The site on this AAA family ATPase from Alcanivorax mixes nonpolar side chains, scattered charges and exposed backbone near both ends of the chain. A nanobody must cover the greasy parts while finding partners for the polar groups it buries.

Target: MAELYAFAGLPGVGKTTLAIALAQRTGATYLRVDAVEQGLRNTCGLAIHAEGYELAAYMATDCLKQGLSVICDSCNTVAASRVGWQQAADAAGAACINIEVICSDAEEHRRRVVARTSSLPGLIVPTWSAVQAREYETWSVPVIRIDTAGRPAQACSEELFANLGV

Starting nanobody: EVQLVESGGGLVQAGGSLRLSCAASGRTSSINDVGWFRQAPGKERTFVARIWFKIELTYYADSVKGRFTISRDNAKNTVYLQMNSLKPEDTAIYYCAARKPGNTKATFDYWGQGTQVTVSS

Structure prediction before any mutation:
């Protein structure tokens, strides 16, 4: 059965690294909302609000209906986006597995944010103050939590794989 | 290797209840999730319910939501399917299935022999 893996986490926590590791491990389709949003800006000149999430969710449902598991890589910090991912999975008759990535060491998190650059043409990475100001709602549904503080990426990805049984 | 044995099937009147059991034996400590599936006469096997052991997650097909509950007893290596408000459309052979460790596909490796559930109108 195909599954939707909905990642969540603030910029700089290591979320994209773990999402890519899971994609490589499982062969799941990798959808990066930042890439969708930047593509819409570059191609259509849109002022982006929810369109990146909405388009990625539409594509995720289509992939799931074809039997392809999907990884949704986005910050996913509020109920609206989390409900959106659940609805996308439900429309395909697939489970939605939520994966929260955190970095519990604030100084390590700050250093990662400050050092971060983007491989996406035109994408502006957030400042540390913008990351600190980001709305982050508590979870009301089951979620796997991976804390990257003080740990190499391989150890974090192995913990994730063990929790998922992959 | 893991062996799965279903039990608890039978004949029941519409509106009734049954509880199915999926008993696992062998290298059971490596099982991470179990699914229930069913196959009606002349139809394809379809998904019913799934439980992940390490994450507290259950998932149900729309046709059984609110009527069926999947649970486990880790001490007995047994997964249950409580089926309430049964309908004639629930008549099928019910199978449990499990994934082996490191299975990176959304497929199941181990299957039970199945147990018949018949719901009369």
């Amino acid at each position: 059965m195909a599954e939707l893996y909905a990642f969540a986490g603030l910029p700089g926590v290591g979320k994209t690294t773990l999402a890519i590791a899971l994609a490589q491990r499982t062969g799941a389709t990798y959808l990066r909302v930042d890439a969708v949003e930047q593509g819409l800006r570059n191609t259509c000149g849109l002022a982006i609000h929810a369109e990146g999430y909405e388009l990625a969710a539409y594509m995720a449902t289509d992939c799931l209906k074809q039997g392809l598991s999907v990884i949704c890589d986005s910050c996913n910090t509020v109920a609206a986006s989390r409900v959106g991912w659940q609805q996308a999975a439900d429309a395909a008759g697939a489970a939605c597995i939520n994966i929260e990535v955190i970095c519990s060491d604030a100084e390590e998190h700050r250093r990662r944010v400050v050092a971060r650059t983007s491989s996406l043409p035109g994408l502006i990475v957030p400042t540390w103050s913008a990351v600190q100001a980001r709305e982050y709602e508590t979870w009301s549904v089951p979620v796997i939590r991976i804390d990257t503080a003080g740990r190499p990426a391989q150890a974090c990805s192995e913990e994730l794989f063990a929790n998922l049984g992959v | 290797e893991v062996q799965l044995v279903e039990s608890g099937g039978g004949l029941v009147q519409a509106g009734g209840s049954l509880r199915l059991s999926c008993a696992a034996s062998g290298r059971t400590s490596s099982i991470n999730d179990v699914g229930w599936f069913r196959q009606a006469p002349g139809k394809e096997r379809t998904f019913v319910a799934r439980i992940w052991f390490k994450i507290e997650l259950t998932y149900y097909a729309d046709s059984v939501k609110g009527r069926f509950t999947i649970s486990r007893d880790n001490a007995k290596n047994t997964v249950y399917l409580q089926m309430n408000s049964l309908k004639p459309e629930d008549t099928a052979i019910y199978y449990c299935a499990a994934r082996k460790p490191g299975n990176t596909k959304a497929t199941f490796d181990y299957w039970g022999q199945g147990t018949q559930v018949t719901v009369s109108s």

All structures and effects here come from computation, not experiment. Numbering is sequential along each chain. Each mutant alters the incumbent, the best nanobody so far, and is compared with it.

## Mutant 1

What does Lys105 to Gly do in CDR3?

Prediction: It is predicted to weaken binding. Neither residue steadily touches the target, so contacts offer no explanation; glycine may loosen the loop.

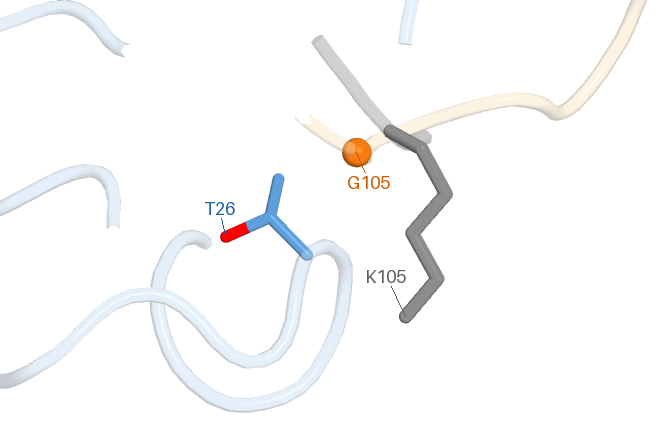
Lys105 to Gly near target Thr26, with old side chains gray, new ones orange and target residues blue. Each close-up shows one of several predicted models, with close polar atoms joined by dashes; the text goes by what most predictions agree on, which may be fewer bonds.

## Mutant 2

What about Pro101 to Glu with Lys105 to Glu, both in CDR3?

Prediction: The pair is predicted to strengthen binding and is carried forward. Glu101 grazes target Gly165, while Glu105 makes no steady contact. Binder Asn32 and Gly102 gain hydrogen bonds to the backbone of target Leu164 and Gly165, respectively, although binder Lys54 and Tyr59 lose contacts. This mutant cannot apportion the credit.

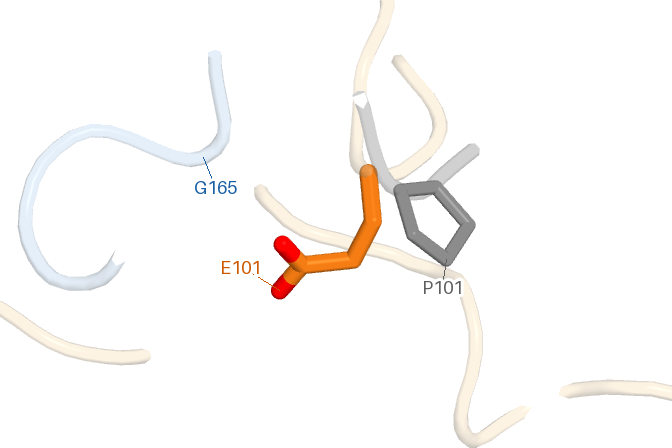
Pro101 to Glu beside target Gly165.

## Mutant 3

How does Tyr59 to Glu fare in CDR2?

Prediction: It is predicted to impair binding severely, leaving no reliable pose. Tyrosine lies against target Gly93, Ala94 and Ala95 and hydrogen-bonds to target Asp90 and the Ala94 backbone. A carboxylate probably suits neither the nonpolar patch nor the nearby acid.

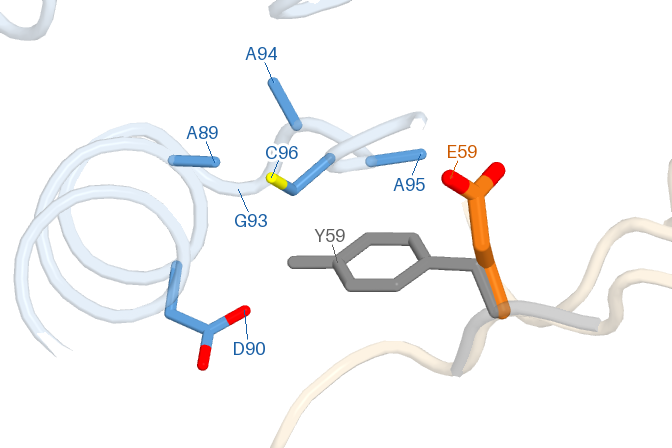
Tyr59 to Glu, overlaid on the earlier pose near target Asp90 and Ala94.

## Mutant 4

And Tyr59 to Ile?

Prediction: This is predicted to improve binding and becomes the incumbent. Isoleucine gives up tyrosine's hydrogen bonds and only brushes target Ala95, Cys96 and Ile97. The pose shifts, and binder Phe47 leaves target Met1 to pack against Ala94 and form a backbone hydrogen bond with Gly93. A smaller, uncharged side chain may let the framework settle closer.

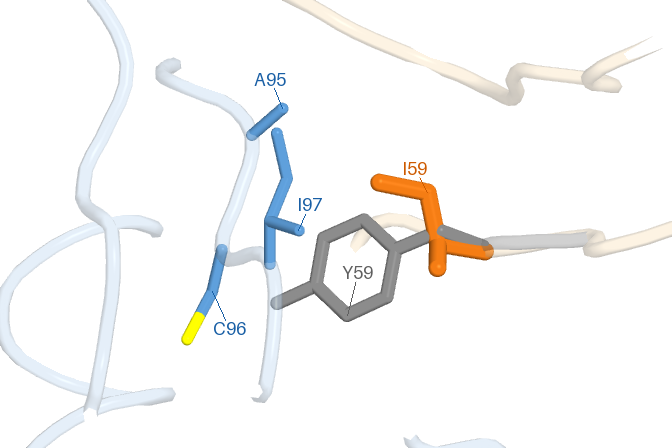
Tyr59 to Ile by target Ala95, Cys96 and Ile97, with the old binder overlaid on the new pose.

## Mutant 5

What follows from Arg50 to Asn in CDR2?

Prediction: Binding is predicted to weaken sharply, and no dependable pose emerges. Arginine forms a salt bridge with target Glu3, which short, neutral asparagine cannot replace.

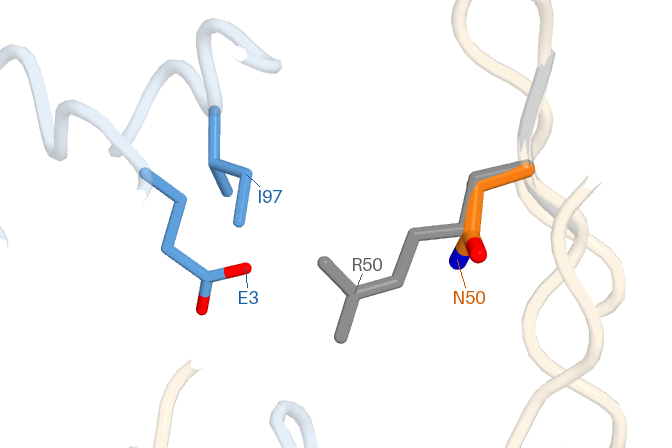
Arg50 to Asn, overlaid on the earlier pose near target Glu3 and Ile97.

## Mutant 6

What does Thr107 to Asp do in CDR3?

Prediction: Binding is predicted to stay about the same, so the incumbent remains. A glancing contact with target Met1 becomes a hydrogen bond to its backbone, perhaps offset by the cost of desolvating aspartate.

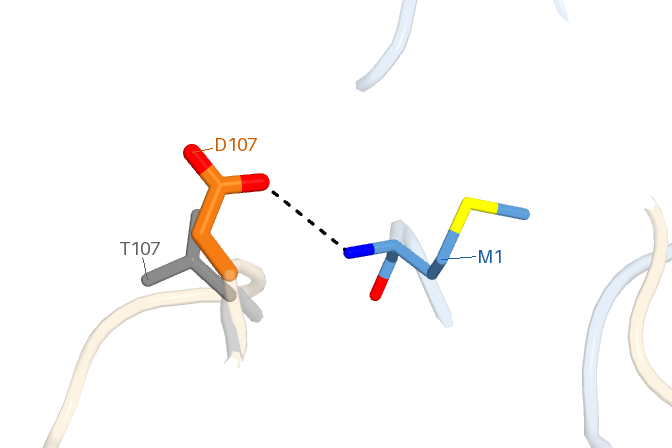
Thr107 to Asp beside target Met1.

## Mutant 7

How do Trp52 to Phe and Ile55 to Arg fare together in CDR2?

Prediction: They are predicted to impair binding greatly, with no credible pose. Tryptophan covers target Ile97 and Leu164 and hydrogen-bonds to the Leu164 backbone; isoleucine rests on target Ile144 and Asn163. Phenylalanine lacks the donor, and arginine brings charge to a largely nonpolar contact. Either could be responsible.

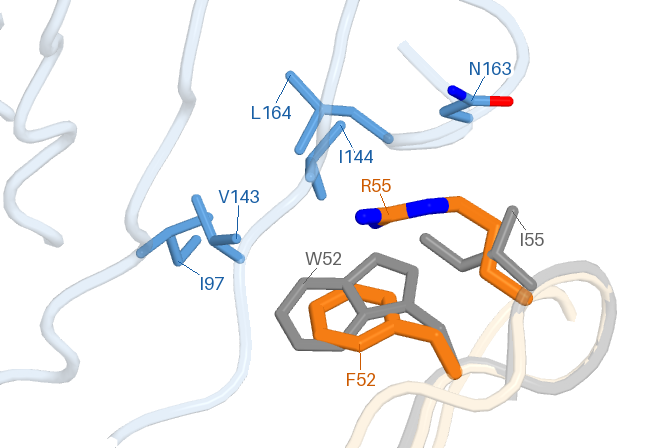
Trp52 to Phe and Ile55 to Arg, overlaid on the earlier pose near target Ile97, Ile144 and Leu164.

## Mutant 8

What about Arg50 to His?

Prediction: This is predicted to weaken binding greatly, and the pose becomes uncertain. Histidine is shorter and mostly neutral, so, like asparagine, it probably cannot sustain the salt bridge to target Glu3.

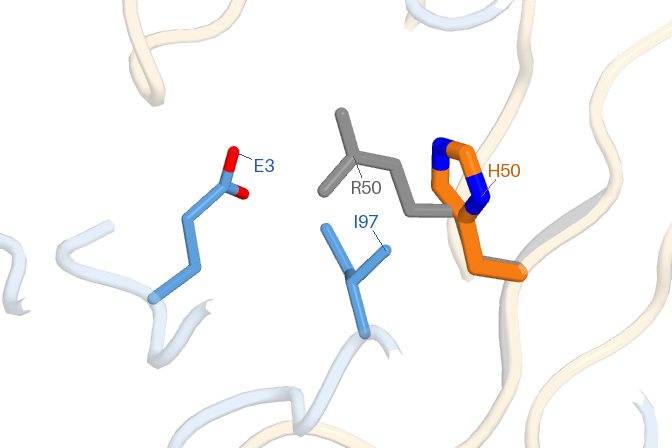
Arg50 to His, overlaid on the earlier pose near target Glu3 and Ile97.

## Mutant 9

What happens with Glu101 to Pro, restoring the original residue?

Prediction: The reversal is predicted to impair binding markedly. The light touch on target Gly165 disappears, as do hydrogen bonds from binder Asn32, Arg99 and Gly102 to the backbone of target Leu164 and Gly165. Position 101 therefore matters by itself, possibly because proline constrains the loop unfavorably.

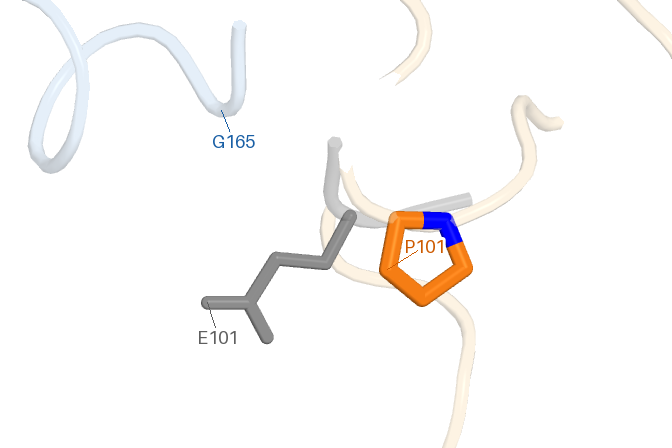
Glu101 to Pro near target Gly165.

## Mutant 10

How do Asp33 to Asn in CDR1 and Thr104 to Ile in CDR3 combine?

Prediction: Together they are predicted to weaken binding. Position 33 still grazes target Leu164, and position 104 still lies against target Arg25 and Val166. Binder Arg99 gains a salt bridge to target Glu3, but it and binder Asn32 lose hydrogen bonds to the target's C-terminal backbone. Neither substitution can be singled out.

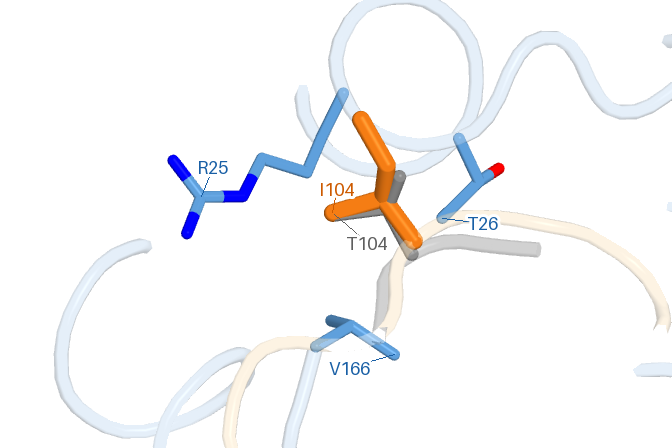
Thr104 to Ile beside target Arg25, Thr26 and Val166.

## Mutant 11

What does Asn103 to Lys do in CDR3?

Prediction: It is predicted to impair binding. Asparagine skims target Gly165 and Val166, whereas lysine forms a backbone hydrogen bond with Gly165. However, binder Arg99 loses its bond to Gly165 and binder Thr104 leaves Val166, losses that apparently outweigh the gain.

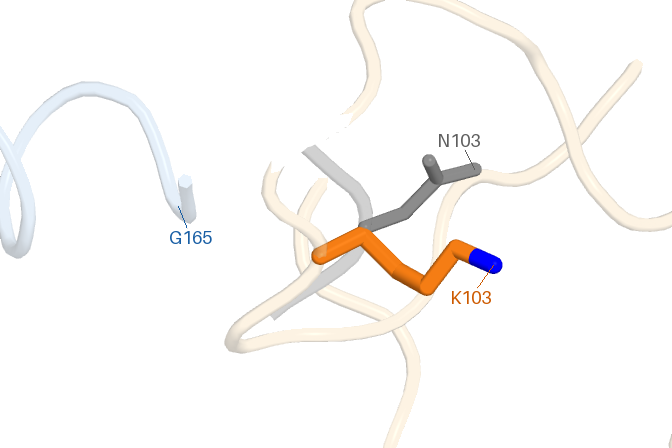
Asn103 to Lys beside target Gly165.

## Mutant 12

How does Ala106 to Asp fare in CDR3?

Prediction: Binding is predicted to weaken drastically, with no trustworthy placement. Alanine shares a backbone hydrogen bond with target Met1 and nestles against Ala2. Aspartate probably crowds this spot and brings like charge toward target Glu3.

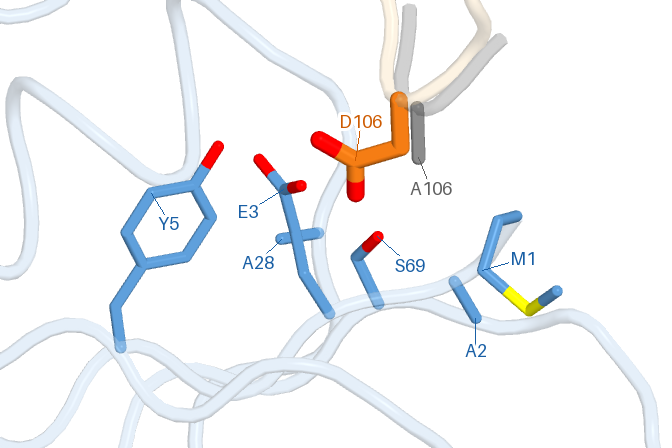
Ala106 to Asp, overlaid on the earlier pose near target Met1, Ala2 and Glu3.

## Mutant 13

What about Ile55 to Leu with Leu57 to Gln in CDR2?

Prediction: The pair is predicted to impair binding severely, and the pose is unreliable. Both original residues touch target Ile144, with Ile55 also meeting Asn163 and Leu57 meeting Pro142. Altered branching, added polarity or both may spoil this fit.

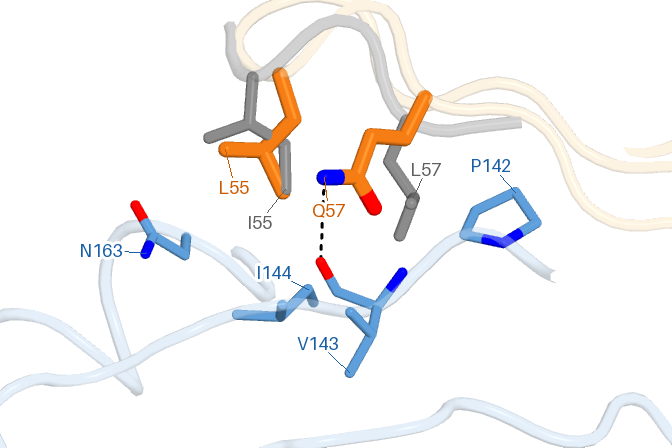
Ile55 to Leu and Leu57 to Gln near target Pro142, Ile144 and Asn163.

## Mutant 14

What follows from Lys54 to Asp in CDR2?

Prediction: It is predicted to weaken binding greatly, yielding no convincing pose. Lysine has no steady target contact in the incumbent, so contacts do not explain this; charge reversal might disturb the loop.

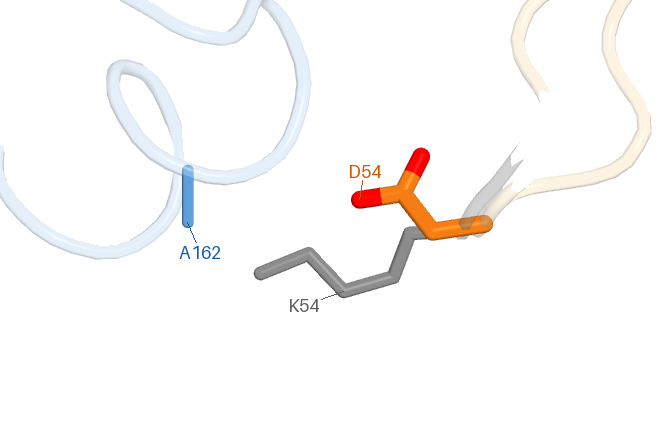
Lys54 to Asp near target Ala162.

## Mutant 15

What does Gly102 to Tyr do in CDR3?

Prediction: Binding is predicted to weaken substantially. The backbone hydrogen bond with target Gly165 survives, and binder Trp52 loses its packing against target Leu164. That seems little for so large an effect; the loop may need glycine's smallness or flexibility.

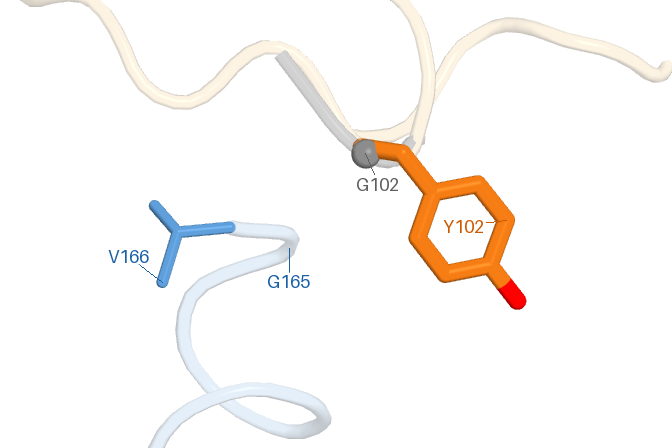
Gly102 to Tyr beside target Gly165 and Val166.

## Mutant 16

How does Thr58 to Leu fare in CDR2?

Prediction: It is predicted to leave binding essentially unchanged and is not kept. Both residues merely brush target Pro142, so the extra nonpolar surface probably goes unused.

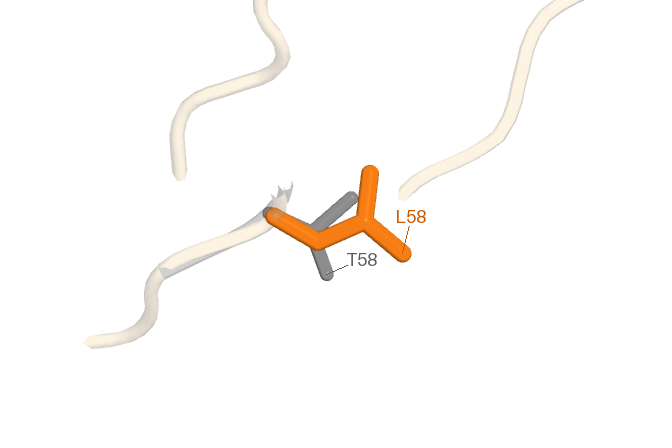
Thr58 to Leu, with no target residue close enough to draw.

## Mutant 17

What about Trp52 to Val?

Prediction: This is predicted to impair binding profoundly, with no secure pose. Valine probably cannot span target Ile97 and Leu164, and, like phenylalanine, it has no side-chain donor for the Leu164 backbone.

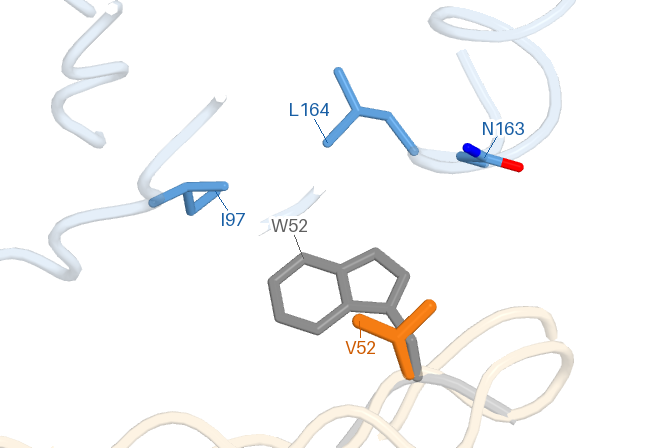
Trp52 to Val, overlaid on the earlier pose near target Ile97, Asn163 and Leu164.

## Mutant 18

What does Asp33 to Ser do in CDR1?

Prediction: It is predicted to strengthen binding and is kept. Serine gives up a faint contact with target Leu164, and binder Asn32, Arg99 and Trp52 each lose an interaction there. Binder Arg99, however, gains a salt bridge to target Glu3. That bridge also appears in the mutant carrying Asn33, suggesting that removing the acid frees the arginine, although the bridge alone does not guarantee improvement.

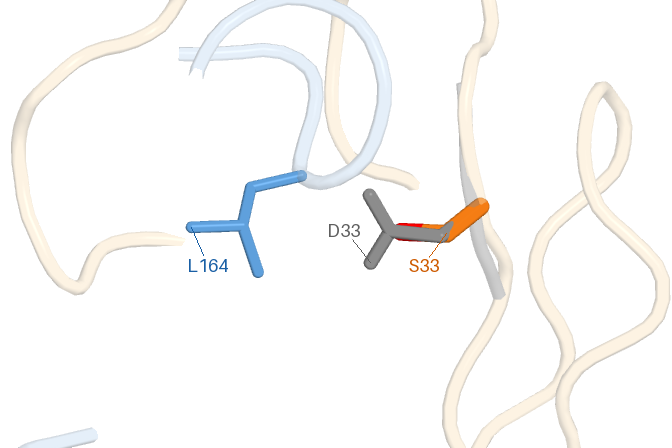
Asp33 to Ser near target Leu164.

## What this target wants

The best design carries Asp33 to Ser, Tyr59 to Ile, Pro101 to Glu and Lys105 to Glu. It has a confidently modelled interface and is predicted to bind far better than the starting nanobody.

Final nanobody: EVQLVESGGGLVQAGGSLRLSCAASGRTSSINSVGWFRQAPGKERTFVARIWFKIELTIYADSVKGRFTISRDNAKNTVYLQMNSLKPEDTAIYYCAARKEGNTEATFDYWGQGTQVTVSS

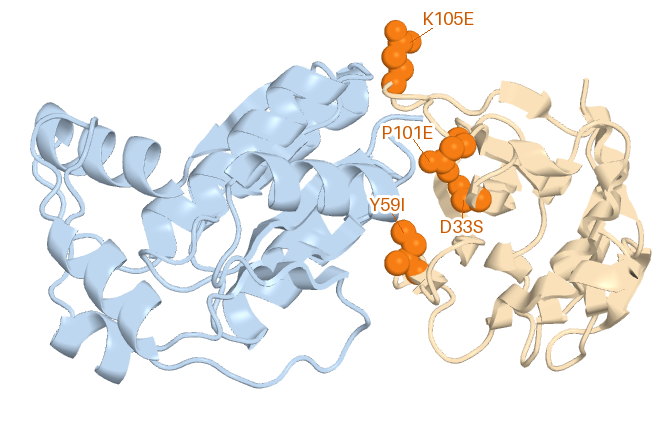
The final complex, target pale blue and binder pale orange, with changed side chains as orange spheres.

The predictions favor long, positive side chains facing target Glu3, supplied by binder Arg50 and Arg99, with serine over aspartate at binder position 33. They favor a large ring with a hydrogen-bond donor, binder Trp52, against target Ile97 and the Leu164 backbone, and retaining nonpolar binder Ile55 and Leu57 over target Ile144. Isoleucine at binder position 59 accompanies a pose in which framework Phe47 meets target Gly93 to Ala95.

In CDR3, the predictions favor small Gly102 and Ala106 for backbone pairing with target Gly165 and Met1, and glutamate over proline at 101. They disfavor acids at binder positions 54, 59 and 106, short replacements for Arg50, valine at 52, tyrosine at 102, lysine at 103 and glycine at 105.